# Nanobody design against a bacterial thioredoxin-like fold protein

The site on this bacterial thioredoxin-like fold domain-containing protein posed a problem of mixed chemistry. Nonpolar side chains from strand and helix lay among acidic and basic residues, so a binder had to cover a greasy surface while accommodating charges of both signs. Every structure and binding outcome described here was predicted by computation, and none was measured.

Target sequence: MNVRIIATRGCSHRHNLERELKDLAIVYEVLFVEDHPEIVQRYNIRHSPNLVVDEEVVFRRQPTEDELRALFKSN

Starting nanobody sequence: EVQLVESGGGLVQPGGSLTLSCAASGFLSNNTQRAWYRQAPGKKRELVAFITKKRRNHYMDSVKGRFTISRDNAKNSVYLQMNSLRAEDTAVYYCAADESGDRPGSWGQGTLVTVSS

Folding the sequences together gives this model.
């Protein structure tokens, strides 16, 4: 399972999303739109943060704790 | 705007099954995530399940293994198959559209599910 956060470097919400993913023991990477401008058009990025799972943008905002548990808890 | 209409609620015995439907009218792209929420009397509205545009299904632990969410993009509809119903599943069920993971802008009016012996 490939998990990415797409964010701006100034996005304060990104840190909370990283903390929540770490608490769930999810391996992830961060892509900054400033470093990868091609991803803005590819994924239609308009806001920050975005959570991408297996090439699908699942959230274009900070997800709720329930949404993250539903997404990543297998059982 | 988009109009969401839930249907399929009713009275059912414990252990029974029920299928909820949510039809969308107006402009709703197939990019939308669709979700079911429920609200029991005196409780906060809680997430039940959601389905991504790529049909990935995700469930809260309380319903996992008993409920199945699905979508039919041609009919602009989402469904919730509820099996092995329990008294604690009694609630008003709402469908929601989350436009490609953006803030949800649309909710249905709700459909009542009552599970009682």
């Amino acid at each position: 399972m490939n998990v990415r956060i797409i964010a701006t470097r100034g996005c304060s919400h990104r840190h909370n999303l990283e903390r929540e993913l770490k608490d769930l023991a999810i391996v992830y990477e961060v892509l900054f739109v400033e470093d990868h401008p091609e991803i803005v058009q590819r994924y239609n990025i308009r806001h920050s943060p975005n959570l991408v799972v297996d090439e699908e943008v699942v959230f274009r905002r900070q997800p709720t704790e329930d949404e993250l548990r539903a997404l990543f808890k297998s059982n | 705007e988009v109009q969401l209409v839930e249907s399929g609620g009713g009275l059912v015995q414990p252990g029974g099954s029920l299928t909820l439907s949510c039809a969308a009218s107006g402009f709703l792209s197939n990019n939308t995530q669709r979700a079911w929420y429920r609200q029991a009397p005196g409780k906060k509205r809680e997430l039940v399940a959601f389905i991504t545009k790529k049909r990935r299904n995700h469930y809260m632990d309380s319903v996992k293994g008993r409920f199945t969410i699905s979508r039919d993009n041609a009919k602009n509809s989402v469904y919730l198959q509820m099996n092995s119903l329990r008294a604690e599943d009694t609630a008003v069920y709402y469908c929601a559209a989350d436009e490609s993971g953006d803030r949800p802008g649309s909710w249905g009016q709700g459909t009542l599910v009552t599970v009682s012996s």

Residues were numbered sequentially along each chain, not by an antibody convention. Each mutant of the 117-residue nanobody was made from, and compared with, the working design, meaning the best design up to that point. All mutations were in the binder, whose three recognition loops are called CDR1, CDR2 and CDR3.

1. Gln33Leu in CDR1 and Tyr59Ala in CDR2 were together estimated to diminish binding. Gln33 had rested against target Val58 and hydrogen-bonded to its backbone, while Tyr59 had only grazed target Ala70. The mutant could not be placed reliably on the target. A leucine side chain cannot make that hydrogen bond, and alanine removes an entire aromatic ring, so either mutation might have been responsible. Neither was kept.

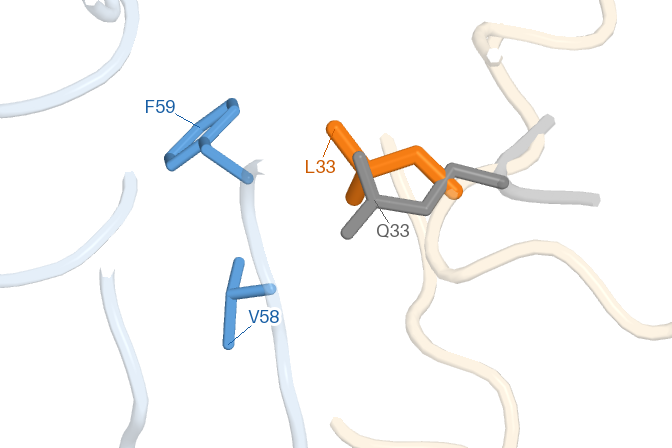
Gln33Leu near target Val58 and Phe59, with the old side chain in gray, the new one in orange and target residues in blue. These views use one predicted model apiece and draw its polar contacts as dashes; the text counts only contacts that most of the models share.

2. Introducing Phe50Met into CDR2 loosened the predicted grip on the target. Phe50 had lain against a nonpolar patch formed by target Phe59, Ala70 and Leu71. No dependable binding geometry emerged with methionine. Its flexible chain was presumably a poor substitute for a broad, rigid ring, despite also being hydrophobic, and Phe50 stayed.

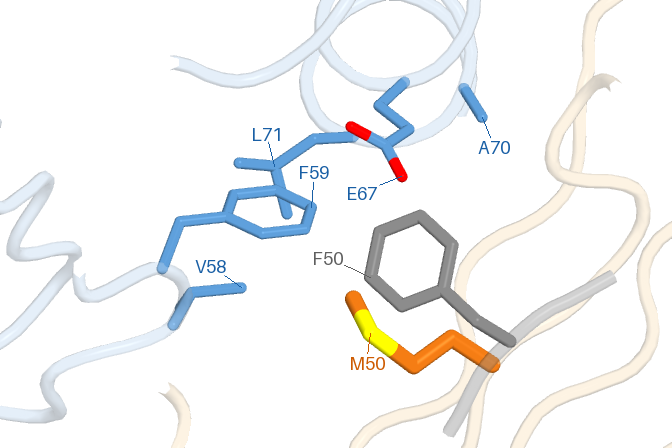
Phe50Met with target Val58, Phe59, Glu67, Ala70 and Leu71.

3. For Pro104Met in CDR3, the computed consequence was worse binding. Pro104 had made only glancing contact with target Arg61, and the mutant's position on the target was uncertain, so the contacts offered little explanation. Proline restricts the backbone and may have helped to shape the loop. It was retained.

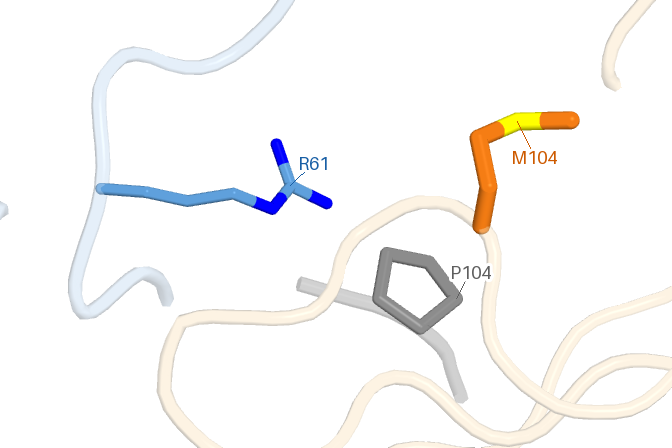
Pro104Met beside target Arg61.

4. Tyr59Phe in CDR2 with Gly101Ala in CDR3 was predicted to disfavor binding. Tyr59 had scarcely reached target Ala70, whereas the backbone of Gly101 had hydrogen-bonded to target Arg61. The mutant gave no trustworthy complex and was dropped. Alanine may have hindered a backbone conformation open to glycine, although the loss of the tyrosine hydroxyl could not be excluded as the cause.

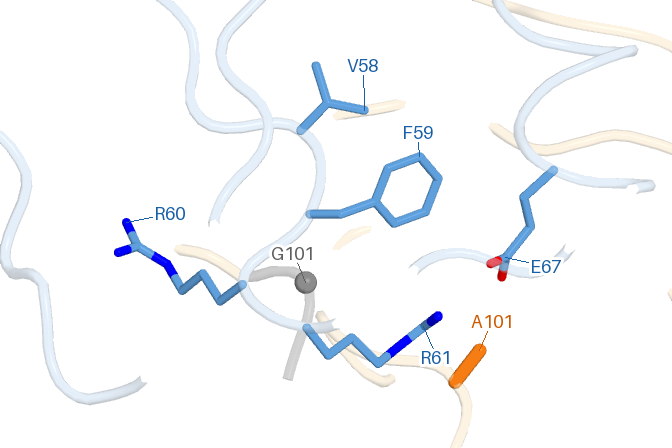
Gly101Ala, with the mutant laid onto the earlier design's pose, near target Val58, Phe59, Arg60, Arg61 and Glu67.

5. The next mutant combined His58Phe in CDR2 with Glu99Asp in CDR3, and the computed verdict was stabilizing for binding. His58 had leaned on target Ala70 and Leu71 and hydrogen-bonded to their backbone. Phe58 kept the packing without those bonds, while position 99 had no persistent contact before or after. A nonpolar ring plausibly suited these helix residues, but its effect was not isolated. Both mutations entered the working design.

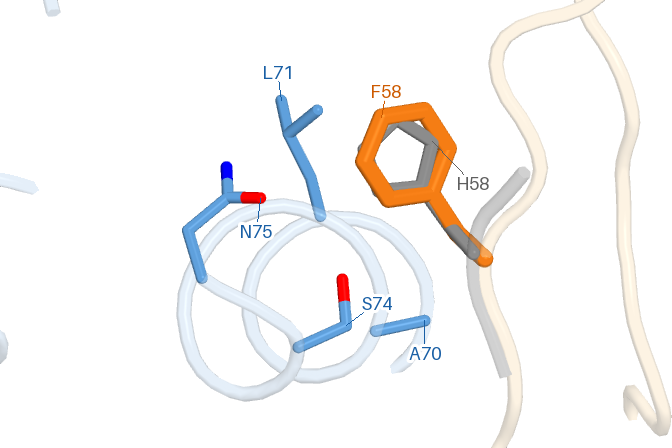
His58Phe with target Ala70, Leu71, Ser74 and Asn75.

6. Modelling estimated that Phe50Leu weakened binding. In the working design, Phe50 had touched target Phe59, Glu67 and Ala70, but leucine met only the strand residues Val58 and Phe59. Binder Tyr37 gained a hydrogen bond to target Glu67, yet binder Leu47 and Met60 left target Asp66, and binder Asp98 lost its salt bridge to target Arg61. The smaller side chain apparently could not span strand and helix, and it was not adopted.

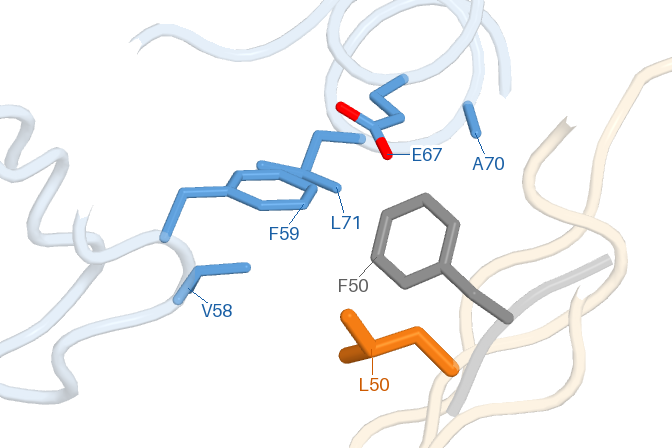
Phe50Leu among target Val58, Phe59, Glu67, Ala70 and Leu71.

7. Grafting Phe58Tyr and the CDR3 mutation Ser100Asp onto the working design improved its predicted grip. Tyr58 preserved the packing against target Ala70 and Leu71. Ser100 had lacked a steady partner, whereas Asp100 formed salt bridges with target Arg46 and Arg60 and a backbone hydrogen bond to Arg60. Binder Gly101 and Asp102 gained hydrogen bonds to target Arg60 and His47, respectively. Against this, binder Lys53 came near the like charge of target Arg60, and binder Arg56 lost its salt bridge to target Asp54. An acid facing basic loops was a plausible source of the gain, though neither mutation was tested alone. Both were carried forward.

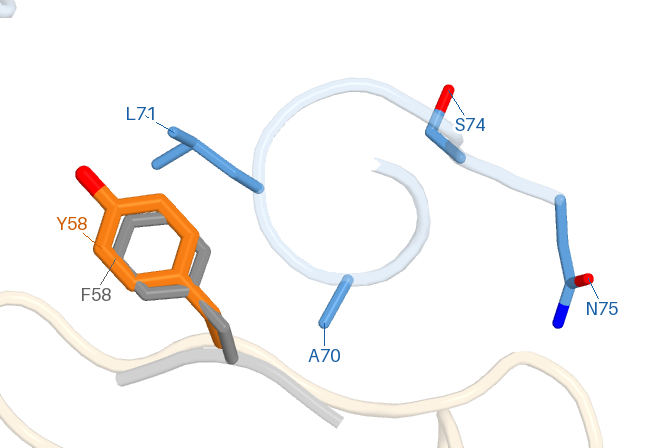
Phe58Tyr with target Ala70, Leu71, Ser74 and Asn75.

8. With Gln33Ile, predicted binding improved, and the mutation was kept. Glutamine's packing and hydrogen bond at target Val58 disappeared, and isoleucine made no consistent contact in this model. The CDR3 backbone also lost hydrogen bonds to target Arg60 and Arg61, so the contacts did not explain the gain. The result did suggest that glutamine's hydrogen bond was dispensable.

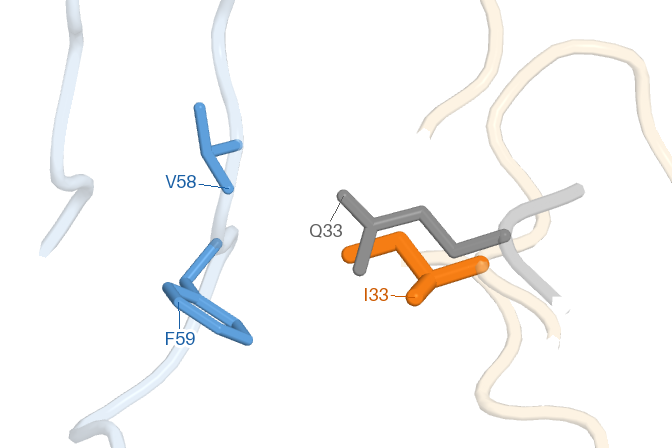
Gln33Ile near target Val58 and Phe59.

9. Ile33Asp together with Arg56Phe in CDR2 was expected to disfavor binding strongly. Ile33 had shown no steady contact, but Arg56 had formed a salt bridge with target Glu56 and a hydrogen bond to the backbone of target Val53. The mutant had no reliable placement and was discarded. A phenylalanine side chain can supply neither interaction, and aspartate may have put a charge near nonpolar strand residues, so both mutations were suspects.

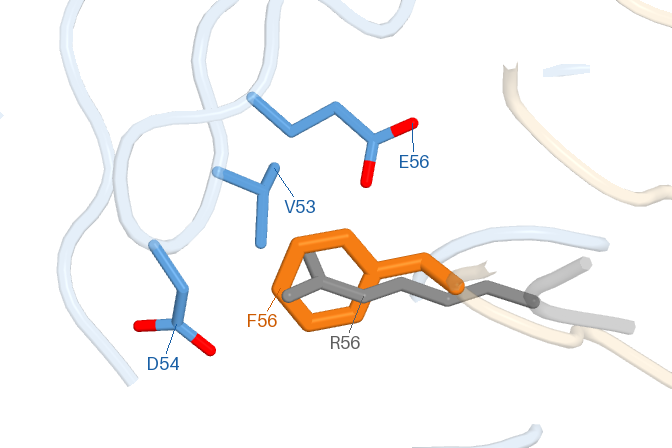
Arg56Phe with target Val53, Asp54 and Glu56.

10. The mutation Arg103Asp in CDR3 was computed to be destabilizing for binding. Neither side chain held a lasting contact with the target, and a new salt bridge between binder Asp61 and target Lys73 did not account for a loss. Reversing a charge in an already acidic loop might have altered its conformation. Arg103 remained.

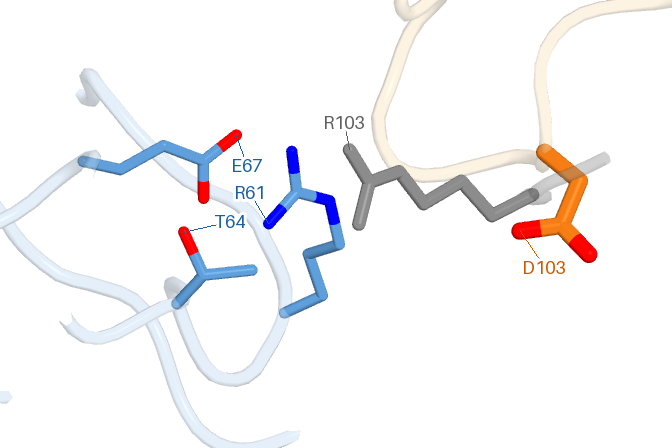
Arg103Asp with target Arg61, Thr64 and Glu67.

11. Our model estimated that Tyr58Trp greatly diminished binding. Tyrosine had covered target Ala70 and Leu71, while tryptophan reached only Ala70. Binder Arg56 exchanged its hydrogen bond to target Val53 for a salt bridge with Asp54, and binder Met60 left target Asp66. CDR3 regained backbone hydrogen bonds to target Arg60, although binder Asp100 no longer packed there. The double ring was probably too bulky for a spot that had accepted single rings, and Tyr58 stayed.

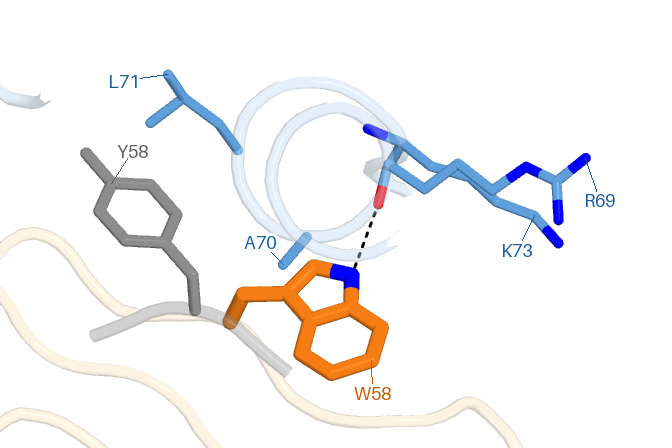
Tyr58Trp beside target Arg69, Ala70, Leu71 and Lys73.

12. Adding Lys54Asp in CDR2 and Asp98Gly in CDR3 sharply loosened the modelled grip. Position 54 kept its packing and backbone hydrogen bond to target Glu56, but now held a negative charge beside that acid. Position 98 had no stable contact in either form. Binder Asp100 lost its packing and salt bridge with target Arg60, while binder Asp102 gained a backbone hydrogen bond to target Arg61. Charge repulsion was a likely contributor, and the pair was rejected.

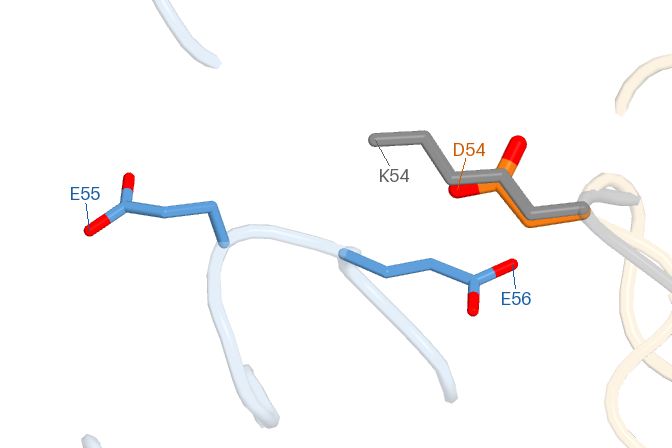
Lys54Asp near target Glu55 and Glu56.

13. For Asp98Gly alone, the predicted consequence was worse binding, and Asp98 was retained. Neither residue engaged the target steadily, and new packing of binder Thr52 against target Val58 left the loss unexplained. Glycine may have made CDR3 too flexible. The decline was smaller than for the preceding pair, which implied that Lys54Asp had carried a cost of its own.

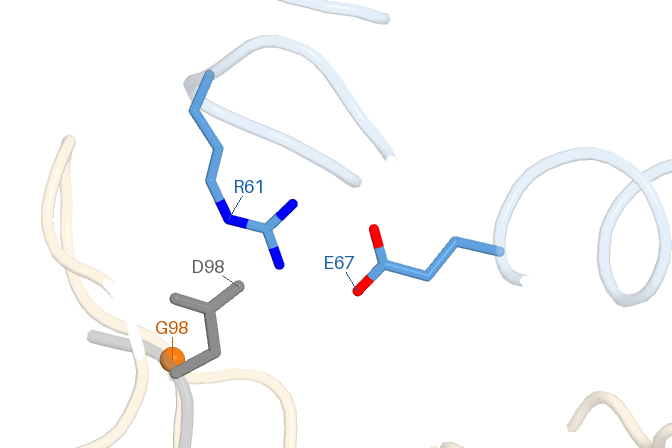
Asp98Gly with target Arg61 and Glu67.

14. Phe50Tyr, within the binding surface, was predicted to disfavor binding heavily. The ring's contacts shifted from target Phe59, Ala70 and Leu71 to Val58 and Phe59. As with leucine, binder Tyr37 gained a hydrogen bond to target Glu67 and binder Met60 lost touch with target Asp66. The patch seemed to require both the shape and the nonpolar character of phenylalanine, with little tolerance for an added hydroxyl. The mutant was set aside.

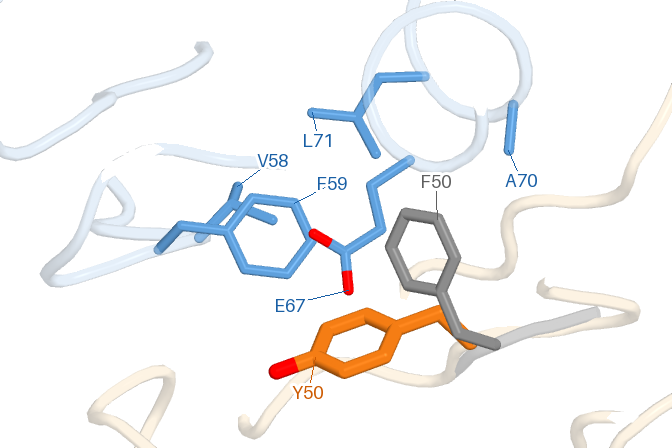
Phe50Tyr with target Val58, Phe59, Glu67, Ala70 and Leu71.

15. On Lys53Pro in CDR2, the computed verdict was stabilizing for binding. Both residues merely brushed target Glu56. Elsewhere, binder Asn31 gained a backbone hydrogen bond to target Arg60, and binder Thr52 and Asp98 settled against target Val58 and Arg61, respectively. Binder Asp100 gave up its packing and salt bridge with target Arg60. Proline may have stiffened CDR2 in a useful shape, or helped by removing a positive charge near that arginine. It joined the working design.

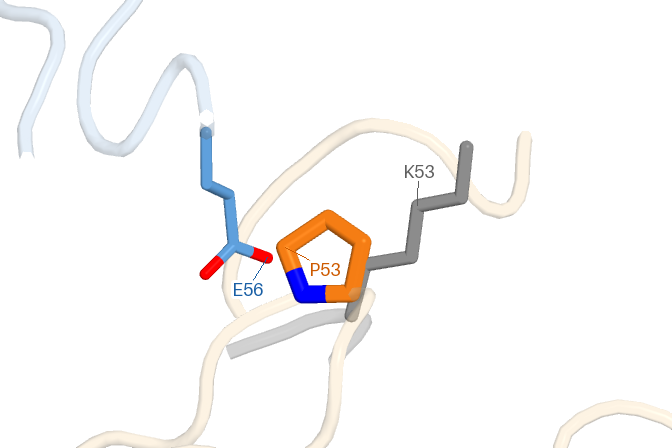
Lys53Pro beside target Glu56.

16. Thr32Arg in CDR1 was estimated to reduce binding. Threonine had lightly touched target Arg60, and arginine found no regular partner. Binder Asn31 lost its hydrogen bond to Arg60, and binder Ile33 lost the packing it had by then acquired against target Val58 and Phe59. New hydrogen bonds from binder Arg34, Asp99 and Asp102 to target Val58, Arg61 and His47, respectively, evidently did not compensate. A long cationic side chain near target Arg60 may have displaced CDR1, and Thr32 was kept.

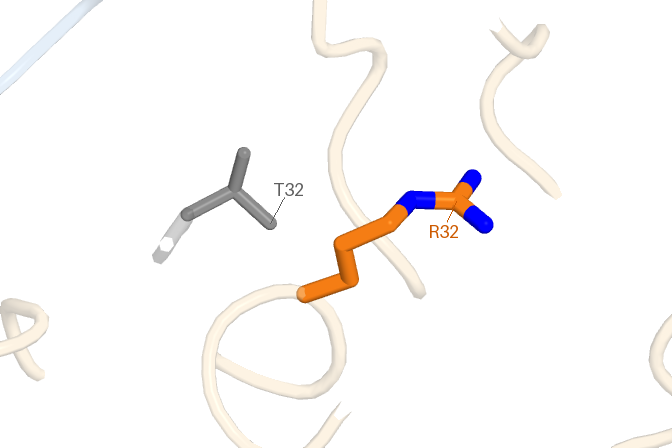
Thr32Arg, with the old binder laid onto the new pose and no target residue close enough to be drawn.

The best design overall carried Gln33Ile, Lys53Pro, His58Tyr, Glu99Asp and Ser100Asp. It was predicted to bind far better than the starting nanobody, and its interface was modelled with confidence.

Final sequence: EVQLVESGGGLVQPGGSLTLSCAASGFLSNNTIRAWYRQAPGKKRELVAFITPKRRNYYMDSVKGRFTISRDNAKNSVYLQMNSLRAEDTAVYYCAADDDGDRPGSWGQGTLVTVSS

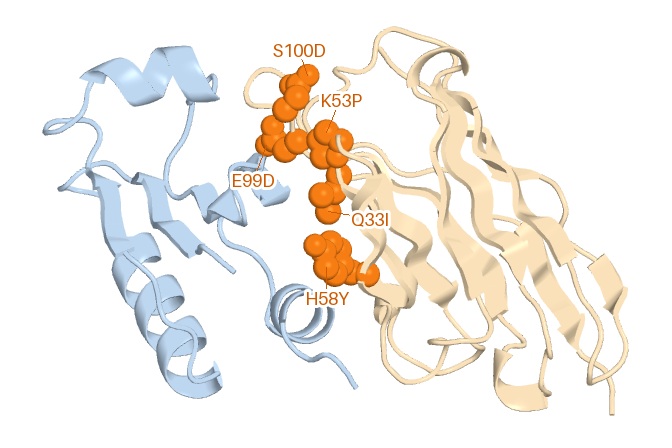
The whole final complex, with the target in pale blue, the binder in pale orange and side chains that differ from the start as orange spheres.

Overall, the predictions favored a nonpolar center with charges matched around it. In the final complex, binder Ile33 covered target Val58 and Phe59, binder Phe50 met target Phe59 and Glu67, and binder Tyr58 lay on target Ala70 and Leu71. The binder's framework residues Leu47 and Met60 extended the contact to target Asp66.

At the acidic edge, binder Thr52, Lys54 and Arg56 gathered around target Glu56, and the models preferred positive charges there with proline at position 53. At the basic edge they favored an acidic CDR3, with binder Asp98 paired to target Arg61 and binder Asp102 to target Arg46, although Asp100 ended without a steady contact. The backbones of binder Asn31 and Gly101 added hydrogen bonds to target Arg60 and His47.

The predictions argued most strongly against a hydroxyl on the ring at binder position 50 and a double ring at 58. On the evidence of paired mutations, they also warned against an acid at 54, and against an acid at 33 combined with loss of Arg56. They further disfavored methionine or leucine at 50, and the replacements tried at Thr32, Asp98, Arg103 and Pro104, even though those four residues had shown little or no direct contact when they were mutated.